# Designing a minibinder against a fimbrial protein

The target is a fimbrial protein from Enterobacterales.

Target sequence: MKCMQLAALAILFSSPVGFAADQGHGRVTMNGSIIDSACALDTESRYQTIDMLTQPASEIISEGFGHSRPFTLHLINCQLQQADNPTESWQHFAITFDGIKSSTGFGINGDAEGIALQIRDANGNIAEPGMSMPVSDLTAGEMSLNYTMRLVGNGENLKSGSYHSAIRYKLDYY

Starting binder sequence: SQYGYIPVYLYMFFDPDDDDDDDDDDDDDRERRRERYREEQREAREEMEKEFRKEMEEWEREERQ

Backbone model:
């Protein structure tokens, strides 16, 4: 009986390579790819930390908002022809940003108070937590989606300090 | 659907000390304030990373349902 030797080999080969794809998404076959996506998301865009830098509260008091920081999401390997139905094509995408809800944007955690984060797309549309932004056209190849983030006052008294927020986004293709 | 994650890190400093002098405006006091803020910034980044990893695992579990 060689069951222990087979189990040992399986452990050595079962390190993270083969099974990560089954955990984070719907089922994927050998000859199928992730069929519900027209594009791949660039690795840097999938997990992109934004450092808003140090900002003085006095600027938010006087202007109502802080200094904007740009960020970009890169879509790569965009293929408009659907693999399971070649007579149809992906035409559009929509992005939804989600996170802590606040009256003027995305809420924060930490010691600071009186502020929220605002995300704005290249057309000037403001993201609302959990709400899909206006639909955009897909192009083949690569796309750069450009956004800005800024601090905004939420109408409450400001308190200085550090803070952070986790924001998730979802891309839907159709 | 396709998901990505954006940990946002930020440090806001309230400037009431710039309006009125206190005893703390010499160079040593300014350097101590800067070092304190750098340490707070490091700690916030570490805490944010832990919280974001937990949220990502939670969201991945929800997607599998």
């Amino acid at each position: 009986m060689k069951c222990m030797q087979l189990a040992a080999l399986a452990i050595l080969f079962s390190s993270p390579v083969g099974f990560a794809a089954d955990q984070g998404h719907g089922r994927v076959t050998m000859n199928g790819s992730i069929i519900d996506s027209a594009c791949a998301l660039d690795t840097e865009s999938r997990y992109q930390t934004i450092d808003m830098l140090t900002q003085p509260a006095s600027e938010i008091i006087s202007e109502g908002f802080g200094h904007s920081r740009p960020f970009t999401l890169h879509l790569i390997n965009c293929q408009l022809q659907q693999a399971d139905n070649p007579t149809e094509s992906w035409q559009h995408f929509a992005i939804t940003f989600d996170g802590i809800k606040s009256s003027t944007g995305f809420g924060i955690n930490g010691d600071a108070e009186g502020i929220a984060l605002q995300i704005r797309d290249a057309n000037g549309n403001i993201a609302e937590p959990g709400m899909s932004m206006p639909v955009s056209d897909l192009t083949a190849g690569e796309m750069s989606l450009n956004y800005t983030m800024r601090l905004v006052g939420n109408g409450e008294n400001l308190k200085s300090g550090s803070y952070h927020s986790a924001i998730r986004y979802k891309l839907d293709y159709y | 659907s396709q998901y990505g994650y954006i940990p946002v890190y930020l440090y806001m400093f309230f400037d009431p000390d710039d309006d009125d002098d206190d005893d703390d405006d010499d160079d040593d006091d300014r350097e101590r304030r800067r070092e304190r803020y750098r340490e707070e910034q490091r700690e916030a980044r570490e805490e944010m990373e832990k919280e974001f990893r937990k949220e990502m695992e939670e969201w991945e579990r929800e997607e599998r349902q």

All structures and effects on binding described here are computed, and none has been measured.

1. The first variant combines G4M in the binder's strand with F52Y in its helix, and the predicted effect is negative. One swap adds a long, flexible side chain where there was none, and the other adds a hydroxyl to an aromatic ring. Neither this variant nor the starting binder can be placed reliably on the target, so contacts cannot explain the result. The starting sequence remains the working design.

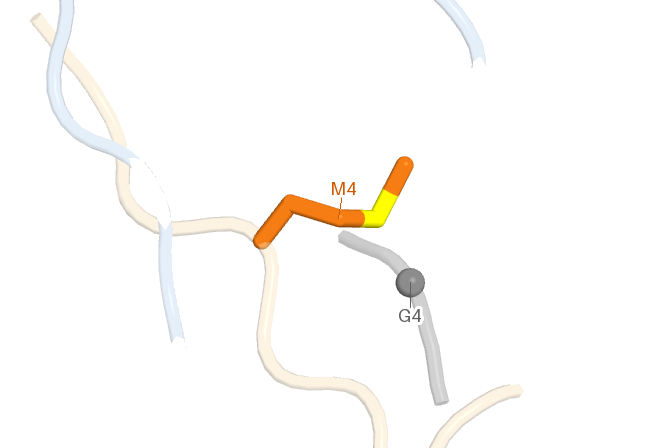
G4M with the old binder laid onto the new pose, the old side chain in gray and the new in orange; target residues, blue in close-ups, are too distant to appear here. In every panel, a dashed line is a polar contact in that particular model; the text goes by what most predictions agree on, which may be fewer bonds.

2. Swapping two strand residues to tryptophan, G4W and I6W, also ranks worse. The large rings may be hard to accommodate so close together, but the binder's position is still uncertain and neither swap is tested alone. Both are dropped.

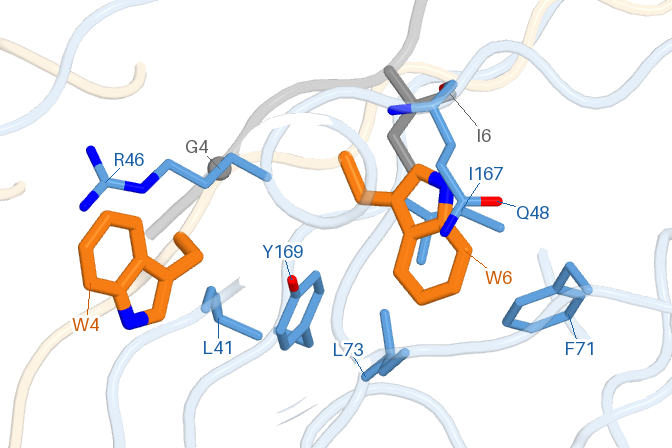
G4W and I6W, with the old binder laid onto the new pose, near target residues including L41, F71, I167 and Y169.

3. E63R, near the end of the binder's helix, leaves the ranking about the same. It turns a negative side chain into a positive one, yet there is no dependable binding arrangement with either charge. The working design keeps E63.

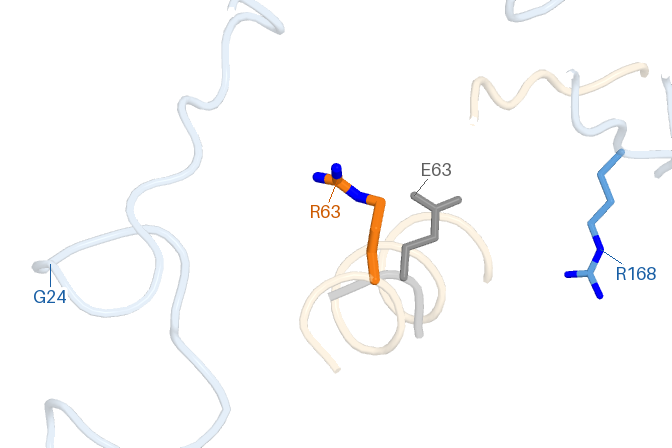
The binder's E63R swap with target G24 and R168.

4. Another helix swap, Q41K, makes no appreciable difference to the prediction. Lysine puts a positive charge in place of a neutral amide, but how the binder meets the target remains unresolved, and Q41 stays.

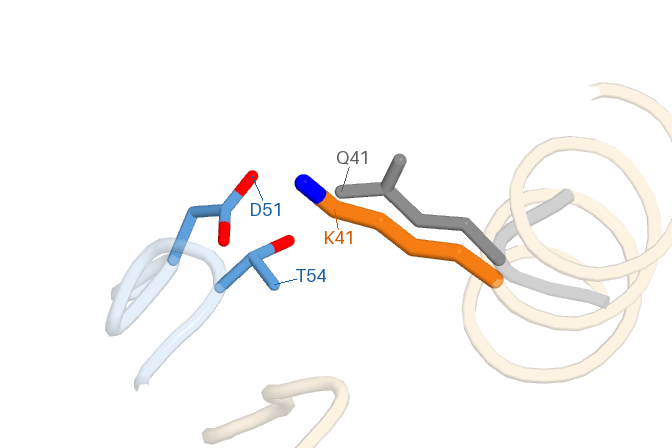
The binder's Q41K swap with target D51 and T54.

5. Pairing I6F in the strand with R45N in the helix is expected to hurt. A branched hydrophobic side chain becomes an aromatic ring, while a long, charged one becomes short and neutral. Without a trustworthy model of the complex, the cause is unclear, and neither swap is kept.

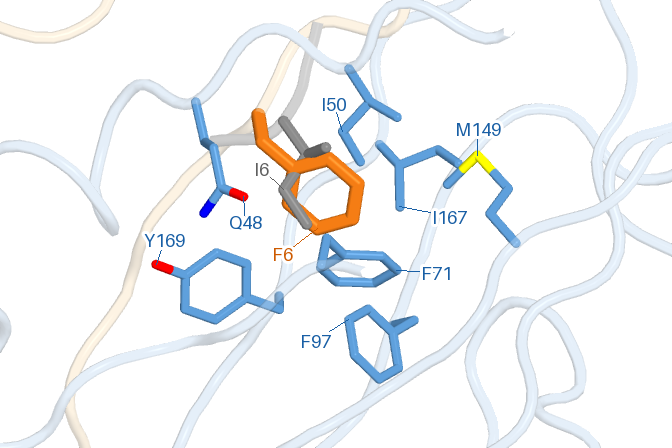
I6F among target residues including I50, F71, F97, I167 and Y169.

6. Q2E together with V8A is disfavored by the calculation. Both lie in the binder's strand, where the first adds a negative charge and the second trims away hydrophobic surface. Placement is again too uncertain to tie the result to any contact, so the working design is still the starting sequence.

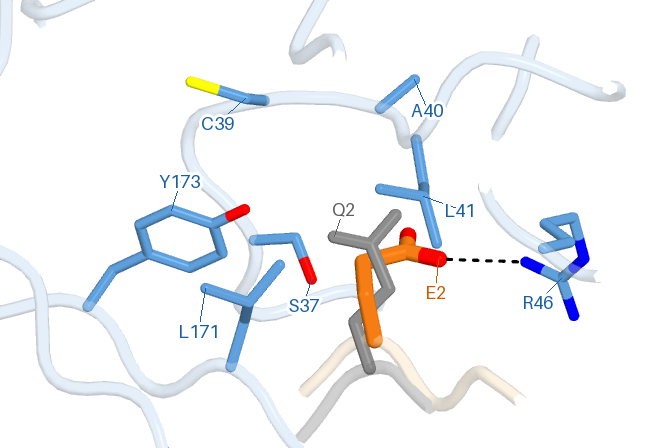
Q2E near target residues including C39, L41, L171 and Y173.

7. L10G, in the strand, ranks better. The binder now has a credible position on the target, with the backbone of G10 hydrogen-bonded to the backbone of target Y163. Glycine is usually a poor strand former, but it fits where other residues cannot. A reasonable inference is that the leucine side chain was in the way, and that removing it lets the two backbones meet. L10G enters the working design.

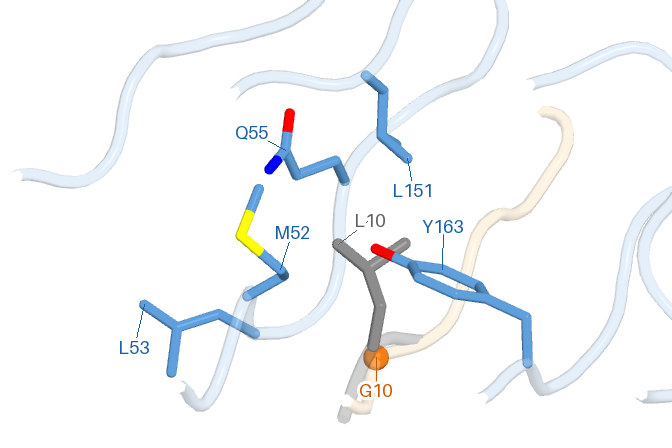
L10G with target M52, L53, Q55, L151 and Y163.

8. With P7L and Y9V, both in the strand, the modelled interaction gets much stronger. Binder P7 rested against target Y47 and T49 and made a backbone hydrogen bond with I50. L7 keeps the T49 contact and the I50 bond, and adds a backbone bond with target Q48. Proline lacks the amide hydrogen that strands use to pair, so replacing it plausibly fills a gap in that pairing. At binder position 9, valine preserves the backbone bonds with target I50 and M52 and still touches D51, while giving up tyrosine's hydrogen bond to D51 and its contacts with T49 and H164. Valine's preference for strands may help. Elsewhere, binder E60 gains a hydrogen bond to target Y47, while binder Q2 loses contact with target S37, and binder I6 with target F97 and I167. The credit belongs to the pair, and both swaps are carried forward.

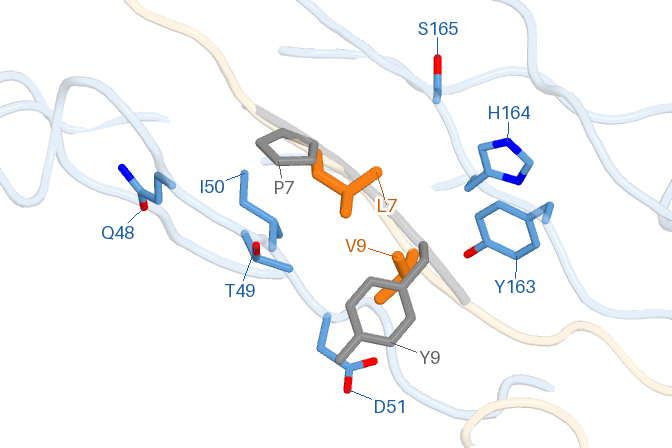
P7L and Y9V beside target residues including Q48, T49, I50, D51 and H164.

9. The predicted effect of L7G in the strand plus E60Y in the helix is negative. G7 retains the backbone bonds with target Q48 and I50 but has no side chain to lay against T49. Y60 loses the glutamate's hydrogen bond to target Y47 and finds no lasting partner. Binder Y5 also loses touch with target Y47. New contacts from binder I6, E51 and F52, to target F97, H164 and Y47 respectively, apparently do not compensate. Either swap could be responsible, and the working design keeps L7 and E60.

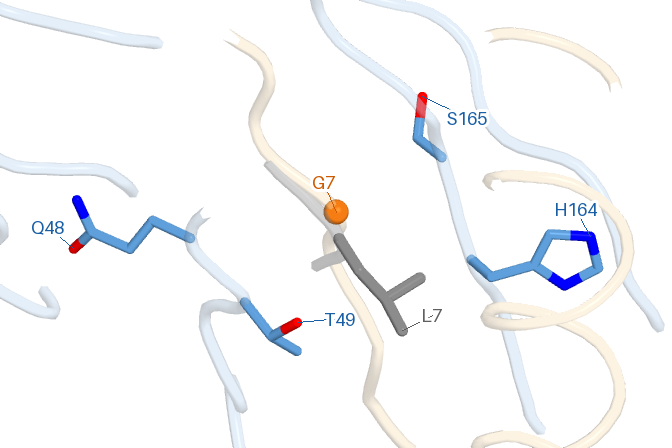
L7G with target Q48, T49, H164 and S165.

10. A variant carrying G10W in the strand and M48T in the helix ranks far worse. W10 keeps the backbone bond with target Y163, adds a hydrogen bond to the backbone of L53, and presses against M52, L53, T54, Q55, I115, L151 and Y163. Its neighbors lose out, however: binder Y11 gives up its backbone bond with target L53 and its contact with T54, and binder L7 comes away from target T49. In the helix, T48 still reaches target H164 but no longer Y163. The tryptophan may be wedging the strand out of place, which would fit the earlier benefit of removing leucine here, although M48T could contribute. Both swaps are discarded.

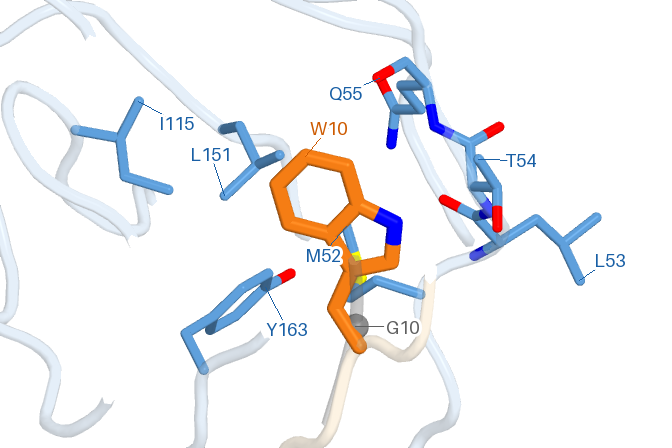
G10W among target residues including M52, L53, T54, I115 and Y163.

11. M12L, toward the end of the strand, is about neutral in the calculation. Both residues make a backbone bond with target G161 and sit against A57 and I115, and leucine trades a contact with target L158 for one with A112. This hydrophobic patch seems content with either medium-sized nonpolar side chain. M12 stays.

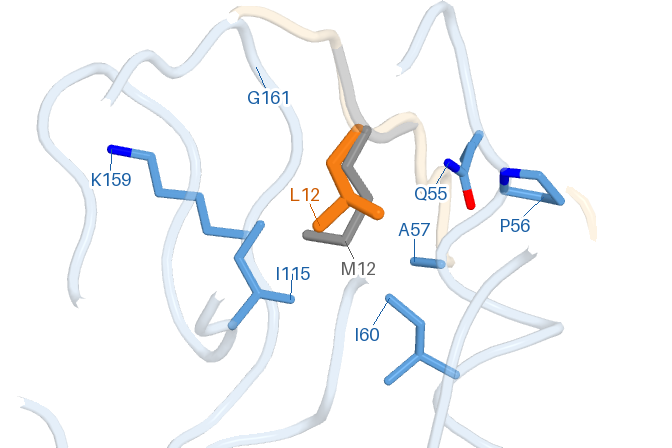
M12L near target residues including A57, I60, I115 and G161.

12. L7I in the strand and F52M in the helix are together strongly disfavored by the calculation. I7 keeps the backbone bonds with target Q48 and I50 and the contact with T49, and also reaches A166. Binder M52 touches target A166 just as the phenylalanine did. Farther away, binder E51 loses its hydrogen bond to target H164, and binder Y3 and F14 separate from target R168 and S160, respectively. Binder I6, A44 and R45 pick up contacts in return. The contacts at the swapped positions do not explain so large a drop, and the losses elsewhere are only a possible cause. Neither swap is adopted.

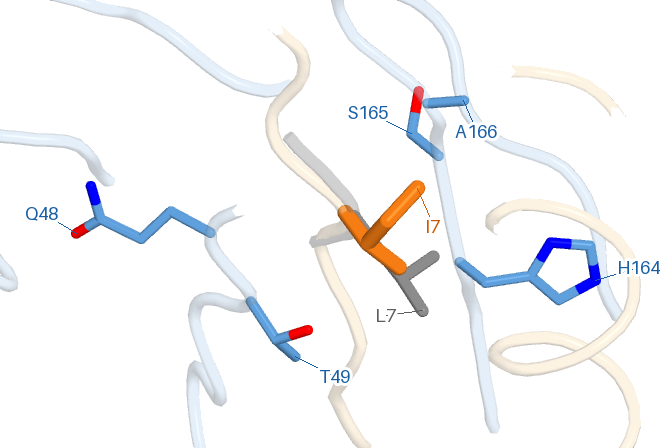
L7I with target Q48, T49, H164, S165 and A166.

13. The single strand swap V9E makes the modelled interaction weaker. The backbone bonds with target I50 and M52 survive, but where valine lay against target D51, glutamate brings a negative charge close to another. Repulsion is the likely explanation, and binder L7 also loses its contact with target T49. The working design keeps the uncharged V9.

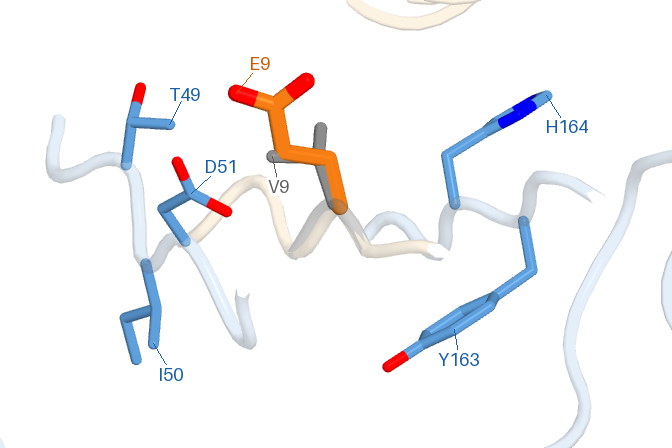
V9E with target T49, I50, D51, Y163 and H164.

14. Y5R, also in the strand, is expected to hurt a great deal. The binder's tyrosine lay against both Y47 and R168 of the target. Arginine maintains the Y47 contact and the backbone bonds with target R46 and Q48, but loses R168. Binder Y3 loses that partner too, and in the helix, E51 gives up its hydrogen bond to target H164 and E55 its contact with target A166. Binder Q2 and I6 gain contacts with target A40 and F97, respectively. An aromatic ring offers a flat face for the target's arginine to lie on, whereas a second positive charge may repel it and unsettle the surrounding interface. Y5 is retained.

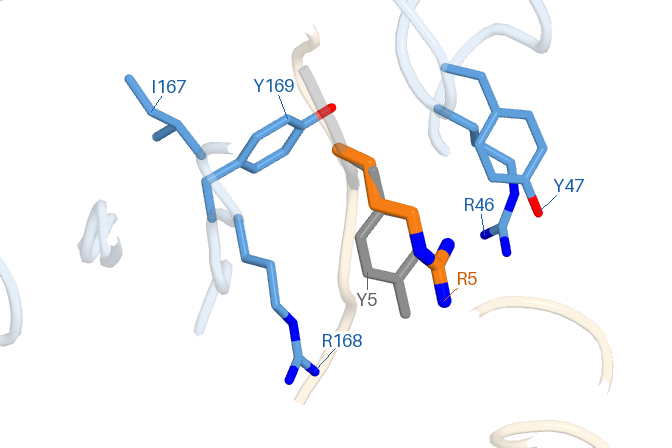
Y5R with target R46, Y47, I167, R168 and Y169.

15. With Y3F, near the start of the strand, the ranking hardly moves. Phenylalanine lies against target R168 and K170 as tyrosine did, although a hydrogen bond from the binder's backbone to target R46 disappears. This suggests that the ring provides the useful contact and the hydroxyl is dispensable. The working design keeps Y3.

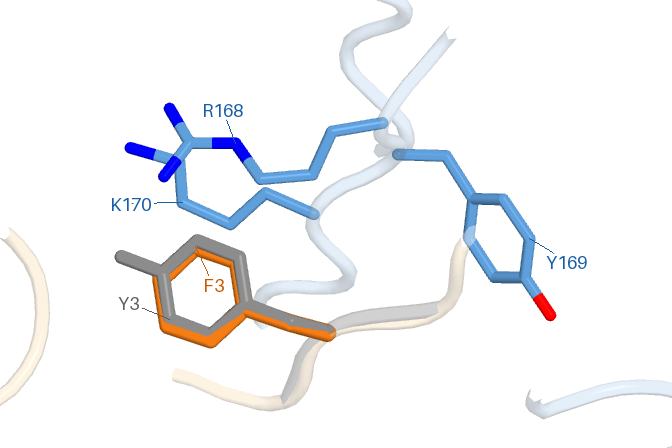
Y3F with target R168, Y169 and K170.

16. For D15L in the binder's loop combined with M48A in its helix, the predicted effect is positive. D15 only grazed target S58, and L15 has no consistent partner. A48 keeps methionine's contact with target H164 and loses the one with Y163. These contacts do not account for the gain. A small, helix-friendly alanine might let the helix settle more comfortably, or removing a charge from a very acidic loop might help, but the two effects are not separated. Both swaps join the working design.

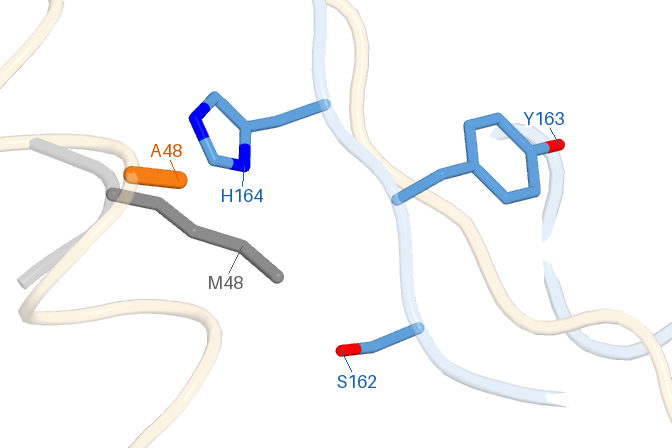
M48A with target S162, Y163 and H164.

17. Q2V, at the beginning of the strand, ranks about the same as the working design. Valine preserves the contact with target L41 and the backbone bond with L171, but cannot make glutamine's side-chain hydrogen bonds to target Y173 and the backbone of C39. Those bonds may add little, or valine's suitability for a strand may offset their loss. Q2 stays.

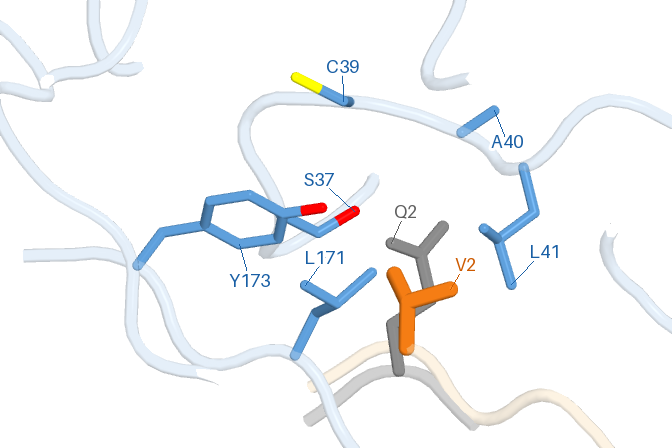
Q2V near target residues including C39, L41, L171 and Y173.

The best design overall is variant 16, which carries P7L, Y9V, L10G, D15L and M48A. It ranks far better than the starting binder, and its interface is predicted with confidence.

Final binder sequence: SQYGYILVVGYMFFLPDDDDDDDDDDDDDRERRRERYREEQREAREEAEKEFRKEMEEWEREERQ

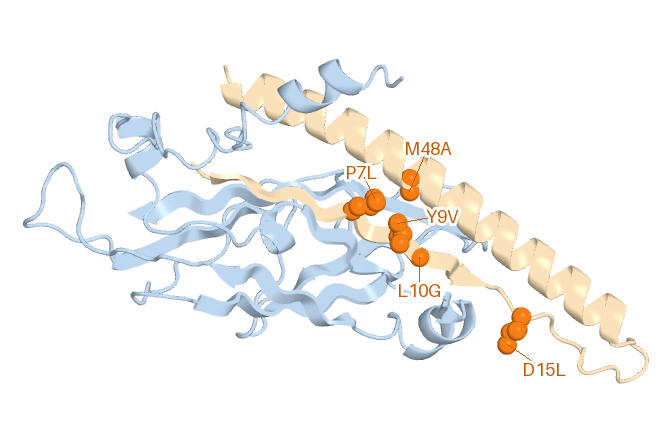
The whole final complex, with the target in pale blue, the binder in pale orange and the side chains that differ from the start as orange spheres.

The predictions favor a binder whose strand pairs with the target's backbone along both edges. Binder positions 5, 7, 9, 11 and 13 bond to the target stretch from R46 to A57, while positions 2, 4, 6, 8, 10 and 12 bond to the stretch from G161 to L171. Hydrophobic side chains anchor this strand: binder I6 meets target I50, F71 and Y169, binder V8 meets target M52, L117 and M149, and the binder's Y11 and F13 rings lie against target T54. The helix adds a second surface, with binder F52, E55 and W59 against target A166, hydrogen bonds from binder E51 to target H164 and binder E60 to target Y47, and a salt bridge from binder E63 to target R168. Most of these side-chain contacts are seen in the model without being tested individually.

Along the binder's strand, the calculation favors glycine at position 10, tyrosine at 5 beside target R168, and leucine at 7 together with an uncharged valine at 9 beside target D51. It accepts glutamine or valine at 2, tyrosine or phenylalanine at 3, and methionine or leucine at 12. Outside the strand, it favors L15 and A48 as a pair.

The predictions argue against bulk at binder position 10, a negative charge at 9, arginine at 5 and probably proline at 7. Large residues at 4, aromatics at 6, alanine at 8, and glycine or isoleucine at 7 also call for caution, though each is disfavored only in combination with another swap.